Researcher: The target is the core-binding (CB) domain-containing protein from Candidatus Bathyarchaeota archaeon, and its site mixes small hydrophobic side chains with acidic, basic and hydroxyl groups. How does a binder cover the greasy parts while giving their polar neighbours suitable partners?

The target sequence is MGRAKYGYLLQDIDIKRWYENVARGSEVTADVYLRRLGAFCKHFKLKPKRLVALGEDELYNLLLDYVSALERAGRAGSYIESALKAVKSWLAHNGIEIRRRIKIRGARDTPSLTVDQNFRGMIP

The starting minibinder, 67 residues long, is SESEVQARIEKYADEFLEMYLKTGNLEEIVELFFELMESEEAAEFQAKVFRRRMRERGLSGASSSSQ

Backbone model:
Amino acid sequence: MGRAKYGYLLQDIDIKRWYENVARGSEVTADVYLRRLGAFCKHFKLKPKRLVALGEDELYNLLLDYVSALERAGRAGSYIESALKAVKSWLAHNGIEIRRRIKIRGARDTPSLTVDQNFRGMIP
Amino acid sequence: SESEVQARIEKYADEFLEMYLKTGNLEEIVELFFELMESEEAAEFQAKVFRRRMRERGLSGASSSSQ
Repeated sequence: MGRAKYGYLLQDIDIKRWYENVARGSEVTADVYLRRLGAFCKHFKLKPKRLVALGEDELYNLLLDYVSALERAGRAGSYIESALKAVKSWLAHNGIEIRRRIKIRGARDTPSLTVDQNFRGMIP
Repeated sequence: SESEVQARIEKYADEFLEMYLKTGNLEEIVELFFELMESEEAAEFQAKVFRRRMRERGLSGASSSSQ
């Protein structure tokens, strides 16, 4: 574990177990999820383990509030979507499922791949 | 070790490519290079490896867009 912004979270065995399990599917996804969960918890000044003690209604409201905050901050819909997926992944690891829908302004279904349009301007 | 860092960069490039194939969102992928890598230099190197992977898969045709 190099110096990662939220690497300190891995000192908790439950967080480490979650992270390693996600990483079995994709190490990039695990890294993204750790950063997204860390940012969410920092925003609300809560520890990840504290989240799993909250009721479903409160968790749903926090997720809605976070979406609103990120939208006001101008974050892209894809960033916000990954943040929700990360927090839901951590909650699901702890047996908690948020079934109520959360909509994100500007989020879309995954588009058909359009290589020519999407590659332009990527590499300086 | 340097060989371990290089191997991790190559593996990440493959994972980023899979993400690109699923989403078509190149800007998101580029943002992740700079967010996840430990330095700007590492992010730029990751981007170079990613671009090479794109060319190897026949995706470099994006640079020849007719728009």

Modeller: Every structure and outcome here is a computed prediction, with no experimental confirmation. At the start, the binder's first helix places Y12, E15, F16 and M19 around target V28. Its second helix sets L32 and L36 against target V32, and pairs E35 with target R35 and R36. Each variant is compared with the parent sequence, meaning the best design so far.

Researcher: What does A47->R do in the binder's third helix?

Modeller: It ranks about the same, so it is not kept. Alanine only grazes target I123, while arginine reaches target P124 as the binder repositions. That contact brings no evident advantage.

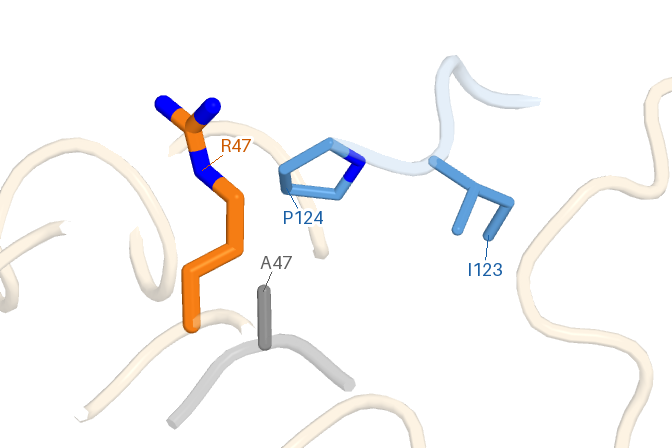
A47->R beside target I123 and P124, with the old side chain gray, the new one orange and target residues blue. In every panel, a dashed line is a polar contact in that particular model; the description keeps to bonds found in a majority of the models.

Researcher: And T23->F, in the first helix?

Modeller: That is expected to hurt, so threonine stays. It has no consistent contact with the target, and with phenylalanine the binder cannot be placed reliably, so the contacts don't explain the decline.

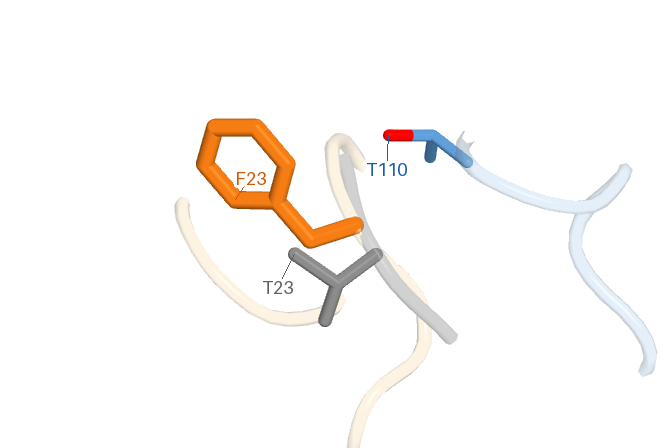
T23->F near target T110, with the variant overlaid on the parent's pose.

Researcher: What about L26->F, in the second helix?

Modeller: The variant ranks lower and is set aside. Leucine rests against target F119 and M122, whereas the phenylalanine variant has no dependable placement. A rigid ring may fit less well than a branched chain, though both are hydrophobic.

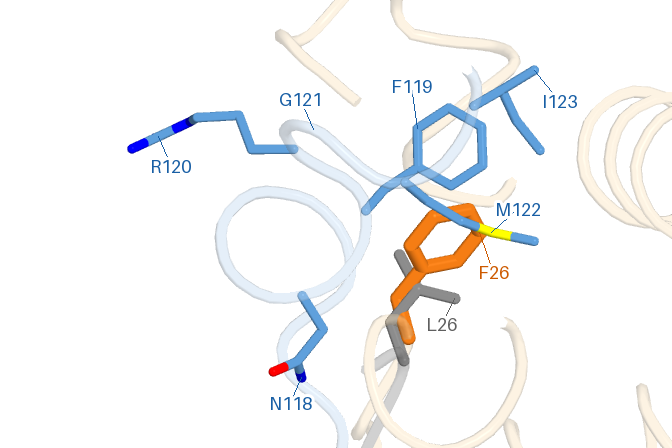
L26->F overlaid on the parent's pose, with target N118 through I123.

Researcher: How does E28->Y fare in that same helix?

Modeller: The modelled interaction gets much stronger, and this becomes the parent sequence. Glutamate merely brushes target S78. Tyrosine lies against that serine and hydrogen-bonds to target R36 and S82. The binder also resettles, and its N25 gains a hydrogen bond to target S78. Tyrosine probably suits this polar patch because its ring covers surface while holding out a hydroxyl that can both donate and accept hydrogen bonds.

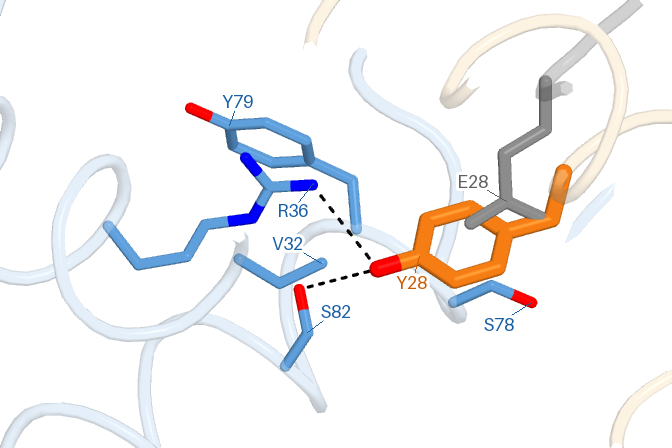
E28->Y among target V32, R36, S78, Y79 and S82.

Researcher: What comes of E38->D, in the loop after the second helix?

Modeller: It is predicted to be harmless, but offers no gain and is not adopted. Glutamate skims target M1 and G2. Aspartate, with the binder displaced, also skims R3, so the charge is preserved and the contact remains marginal.

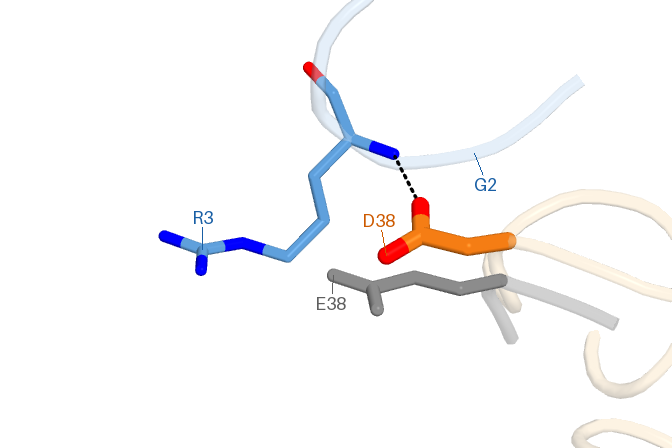
E38->D beside target G2 and R3.

Researcher: And K11->R, in the first helix?

Modeller: This replacement is expected to help, and it joins Y28 in the parent sequence. Lysine lies against target E27 and forms a salt bridge with it. Arginine keeps the bridge without the packing, while binder Y12 gains packing against target D31. The benefit may come from arginine's broader charged group or from the neighbouring tyrosine sitting better.

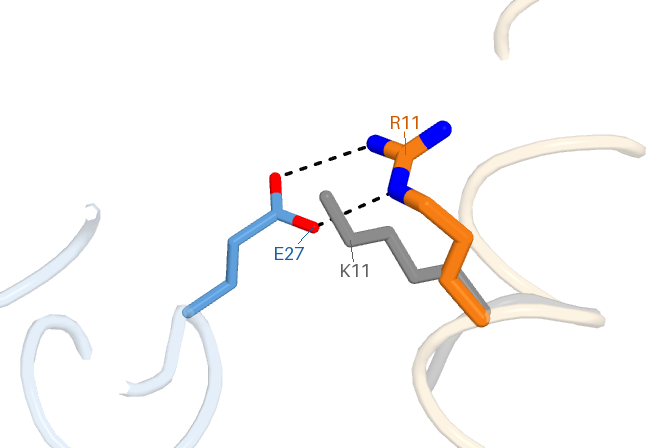
K11->R with target E27.

Researcher: What happens with F16->L, further along that helix?

Modeller: It ranks far lower, so F16 stays. Both residues touch target V28, but the binder moves. Its Y12 loses packing against target D31 and its R8 leaves target R3, while its L26 and V30 gain contacts among target V115, N118 and M122. The larger ring may hold the helix in a more favorable position.

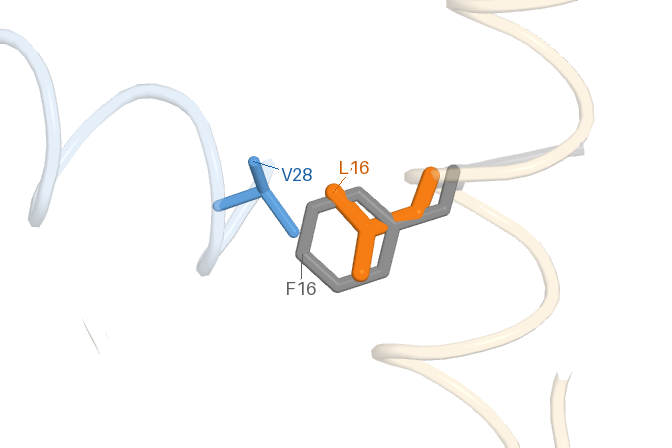
F16->L at target V28, with the parent overlaid on the new pose.

Researcher: What about its neighbour, with E15->T?

Modeller: That variant is inferior by the score and is dropped. Glutamate lies along target S26, E27 and V28, hydrogen-bonding to S26 and to the backbone of E27 and V28. Threonine retains only contact with V28 in an altered arrangement. Those hydrogen bonds apparently outweigh the cost of putting a negative charge near target E27.

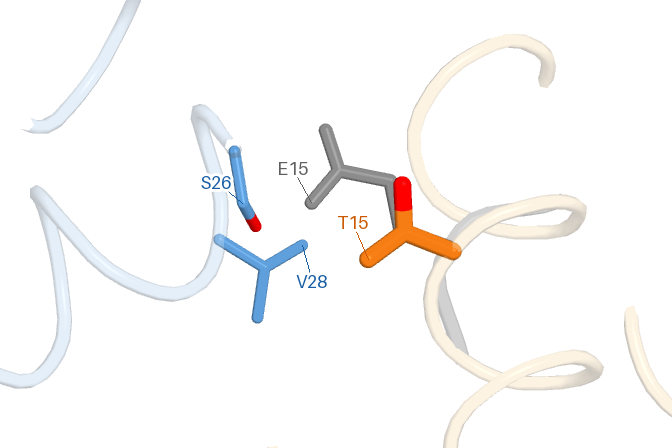
E15->T with target S26 and V28, the parent superimposed on the new pose.

Researcher: How does the loop replacement E38->D do now that the parent sequence carries R11?

Modeller: The ranking is again essentially unchanged, and E38 remains. Glancing contacts with target M1 through A4 give way to a hydrogen bond to the backbone of target R3 as the binder adjusts. An added hydrogen bond need not help, perhaps because it only replaces one with water.

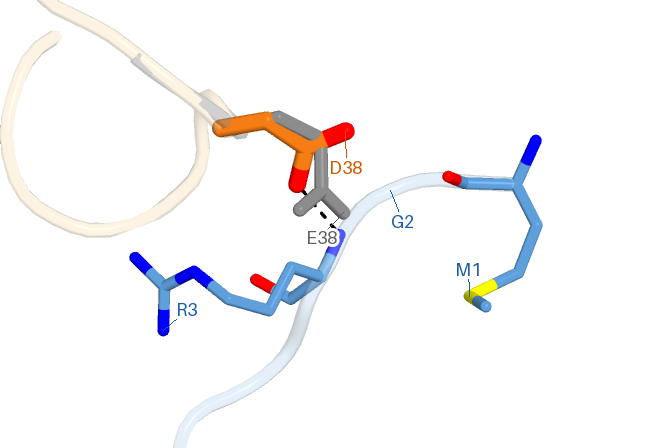
E38->D near target M1, G2 and R3, with the parent aligned to the new pose.

Researcher: What does Y28->S do in the second helix?

Modeller: The modelled interaction gets much weaker, so tyrosine is retained. Serine loses the hydrogen bonds to target R36 and S82 and hardly reaches S78, which also loses its bond to binder N25. A new backbone hydrogen bond between binder E35 and target G2 does not compensate. A hydroxyl on so short a side chain seems unable to span the gap.

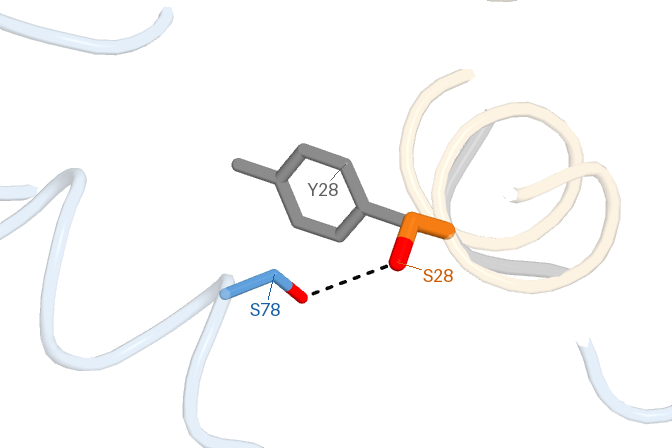
Y28->S at target S78, with the parent overlaid on the new pose.

Researcher: And E35->D, also in the second helix?

Modeller: It is predicted to be harmful and is not kept. Aspartate preserves the salt bridges to target R35 and R36, along with the packing and backbone hydrogen bond involving R35. However, the binder moves and its R8 loses contact with target R3. Keeping the same partners with a shorter side chain may pull the rest of the interface out of place.

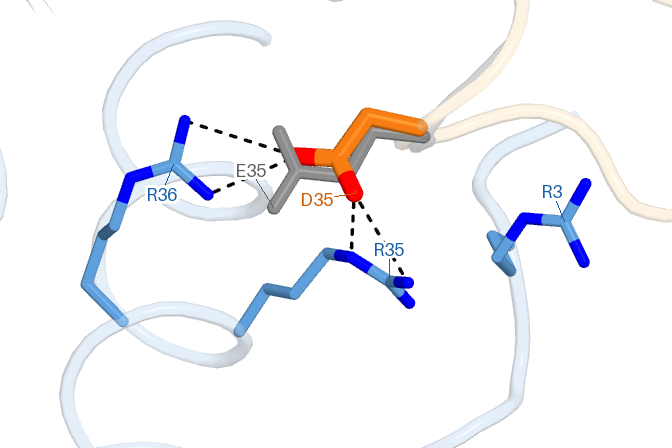
E35->D with target R3, R35 and R36, the parent superimposed on the new pose.

Researcher: What if Y28->E restores the starting residue there?

Modeller: The variant ranks far lower, and Y28 stays. The hydrogen bonds to target R36 and S82 disappear, contact with S78 becomes faint, and binder N25 loses its bond. Binder E15 also loses packing against target E27. This mirrors the earlier gain and suggests that R11 cannot make up for the tyrosine.

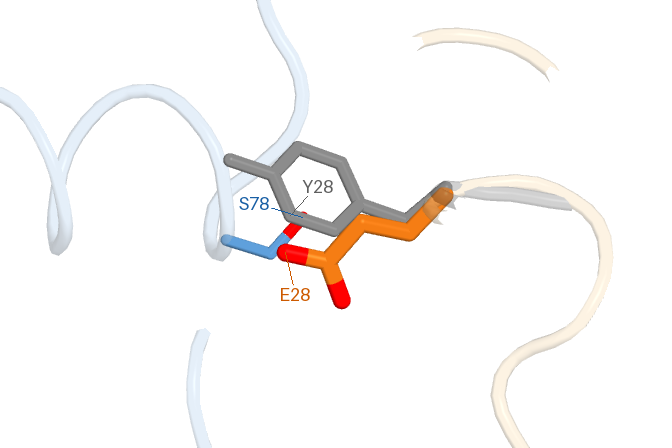
Y28->E beside target S78, with the parent aligned to the new pose.

Researcher: How about Y12->V, in the first helix?

Modeller: That is expected to hurt badly, so it is discarded. Tyrosine spreads across target E27, V28 and D31 and hydrogen-bonds to D31. Valine touches only target V28 and M1 in a rearranged complex. Binder L26 and E38 pick up target V115 and G2 respectively, but these appear to be poor substitutes for the ring and its hydroxyl.

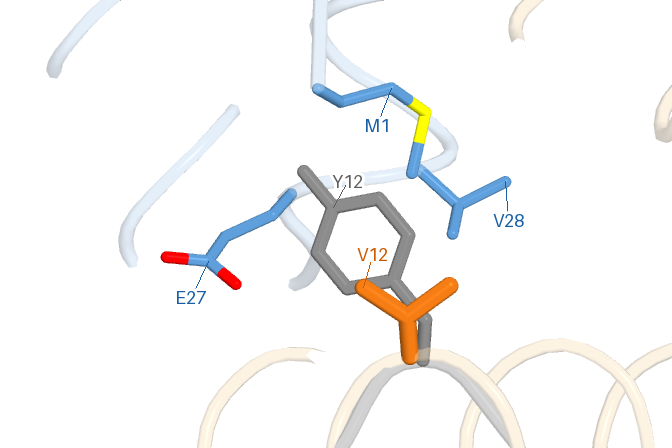
Y12->V with target M1, E27 and V28, the parent overlaid on the new pose.

Researcher: What follows from L36->E, at the end of the second helix?

Modeller: It is far inferior by the score, leaving the parent sequence unchanged. Leucine nestles against target D31 and V32, and its backbone hydrogen-bonds to that of target R3. Glutamate trades these for packing and a salt bridge with target R35, while sitting near the negative D31. Lost hydrophobic contact and charge repulsion probably outweigh the new bridge.

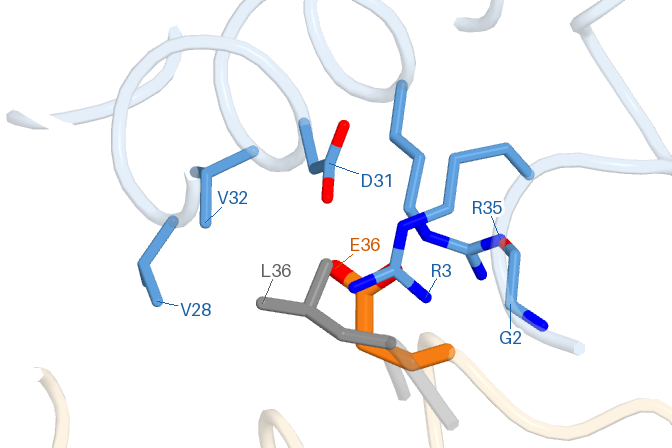
L36->E among target G2, R3, V28, D31, V32 and R35.

Researcher: Back in the first helix, what does Y12->K do?

Modeller: It ranks much lower and is not adopted. Lysine keeps contact with target V28 but loses tyrosine's contacts with E27 and D31, and binder R8 parts from target R3. Despite its positive charge, lysine forms no salt bridge with either acid. Together with the valine result, this suggests that tyrosine's shape and hydrogen bond are what count.

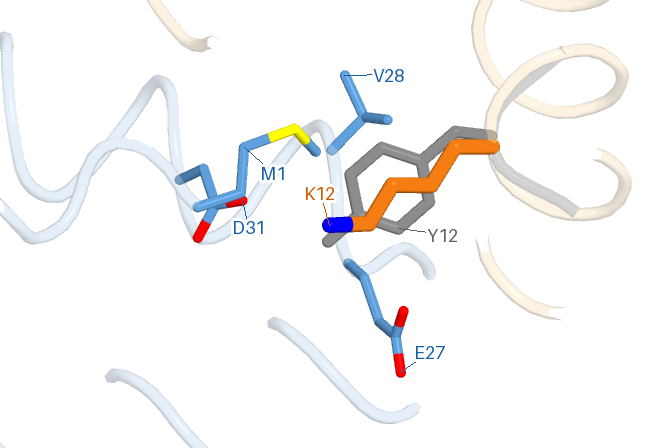
Y12->K near target M1, E27, V28 and D31, with the parent superimposed on the new pose.

Researcher: And L36->V, in the second helix?

Modeller: The modelled interaction gets far weaker, so leucine stays. Valine still meets target D31, but the repositioned residue loses V32 and the backbone bond to R3. Since valine adds no charge, the shared problem with glutamate is plausibly the loss of leucine's fit against target V32.

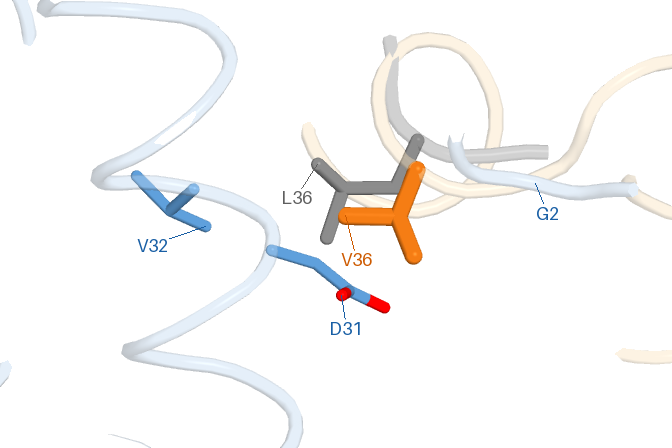
L36->V with target G2, D31 and V32, the parent aligned to the new pose.

Researcher: What about Y28->W in that helix?

Modeller: It is predicted to be harmful and is not kept, though it costs less than serine or glutamate. Tryptophan still leans on target S78, but the hydrogen bonds to target R36 and S82 are gone, as is the one from binder N25. An aromatic surface seems to supply only part of what tyrosine offers.

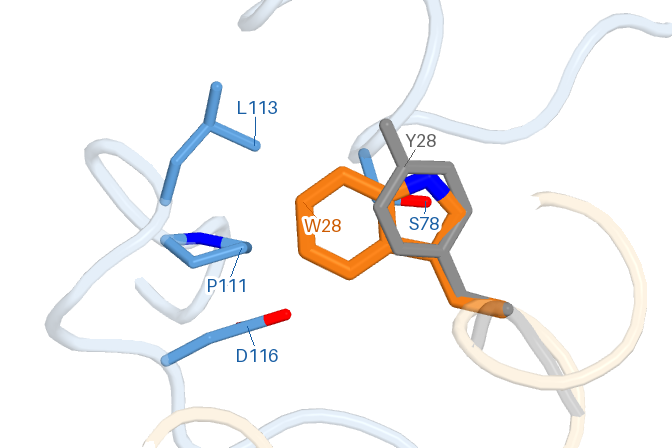
Y28->W among target S78, P111, L113 and D116, with the parent overlaid on the new pose.

Researcher: How does E38->L fare in the loop?

Modeller: It ranks lower, so glutamate remains. Leucine settles against target M1 in place of glutamate's light contacts with M1 through A4, and binder R8 loses packing against target R3. Since aspartate is tolerated, this loop may prefer an acidic or water-friendly side chain.

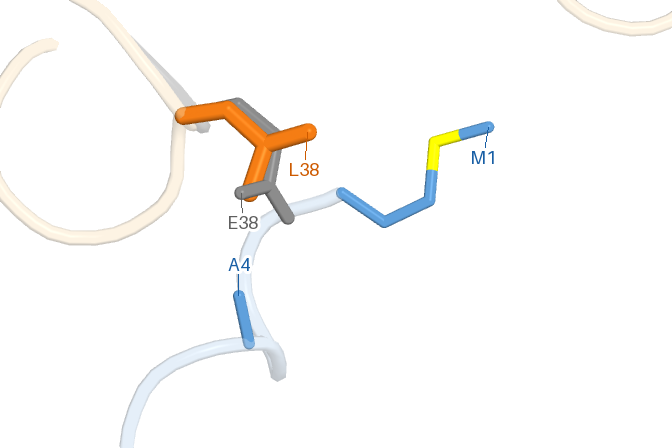
E38->L beside target M1 and A4, with the parent superimposed on the new pose.

Researcher: Which design is best overall?

Modeller: The one carrying E28->Y and K11->R. It ranks far higher than the start, and its interface is predicted with confidence.

Its sequence is SESEVQARIERYADEFLEMYLKTGNLEYIVELFFELMESEEAAEFQAKVFRRRMRERGLSGASSSSQ

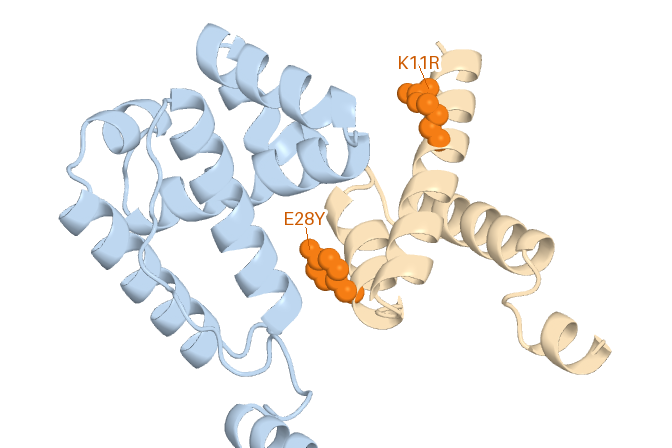
The final complex, with the target pale blue, the binder pale orange and the side chains from K11->R and E28->Y as orange spheres.

Researcher: So what does this target want from a binder?

Modeller: The predictions favor well-fitted hydrophobic cover over target V28 and V32, bordered by polar groups long enough to reach their partners. On the binder's first helix, that means arginine at 11 for target E27, tyrosine at 12 for V28 and D31, glutamate at 15 for S26 and the adjoining backbone, and phenylalanine at 16 against V28.

On the second helix, they favor tyrosine at 28 for target R36, S78 and S82, glutamate at 35 for R35 and R36, and leucine at 36 for D31 and V32. Binder L32 also covers target V32, and binder R8 and E31 form salt bridges with target D31 and R75 respectively, although no variant tests these positions.

The predictions argue against shortening the side chains at binder positions 12, 15, 16, 28, 35 and 36, even where charge or hydrophobicity is preserved. They also disfavor phenylalanine at 23 or 26, tryptophan at 28, leucine at 38, and exchanging the close fit at 12, 28 or 36 for a charge that merely looks complementary.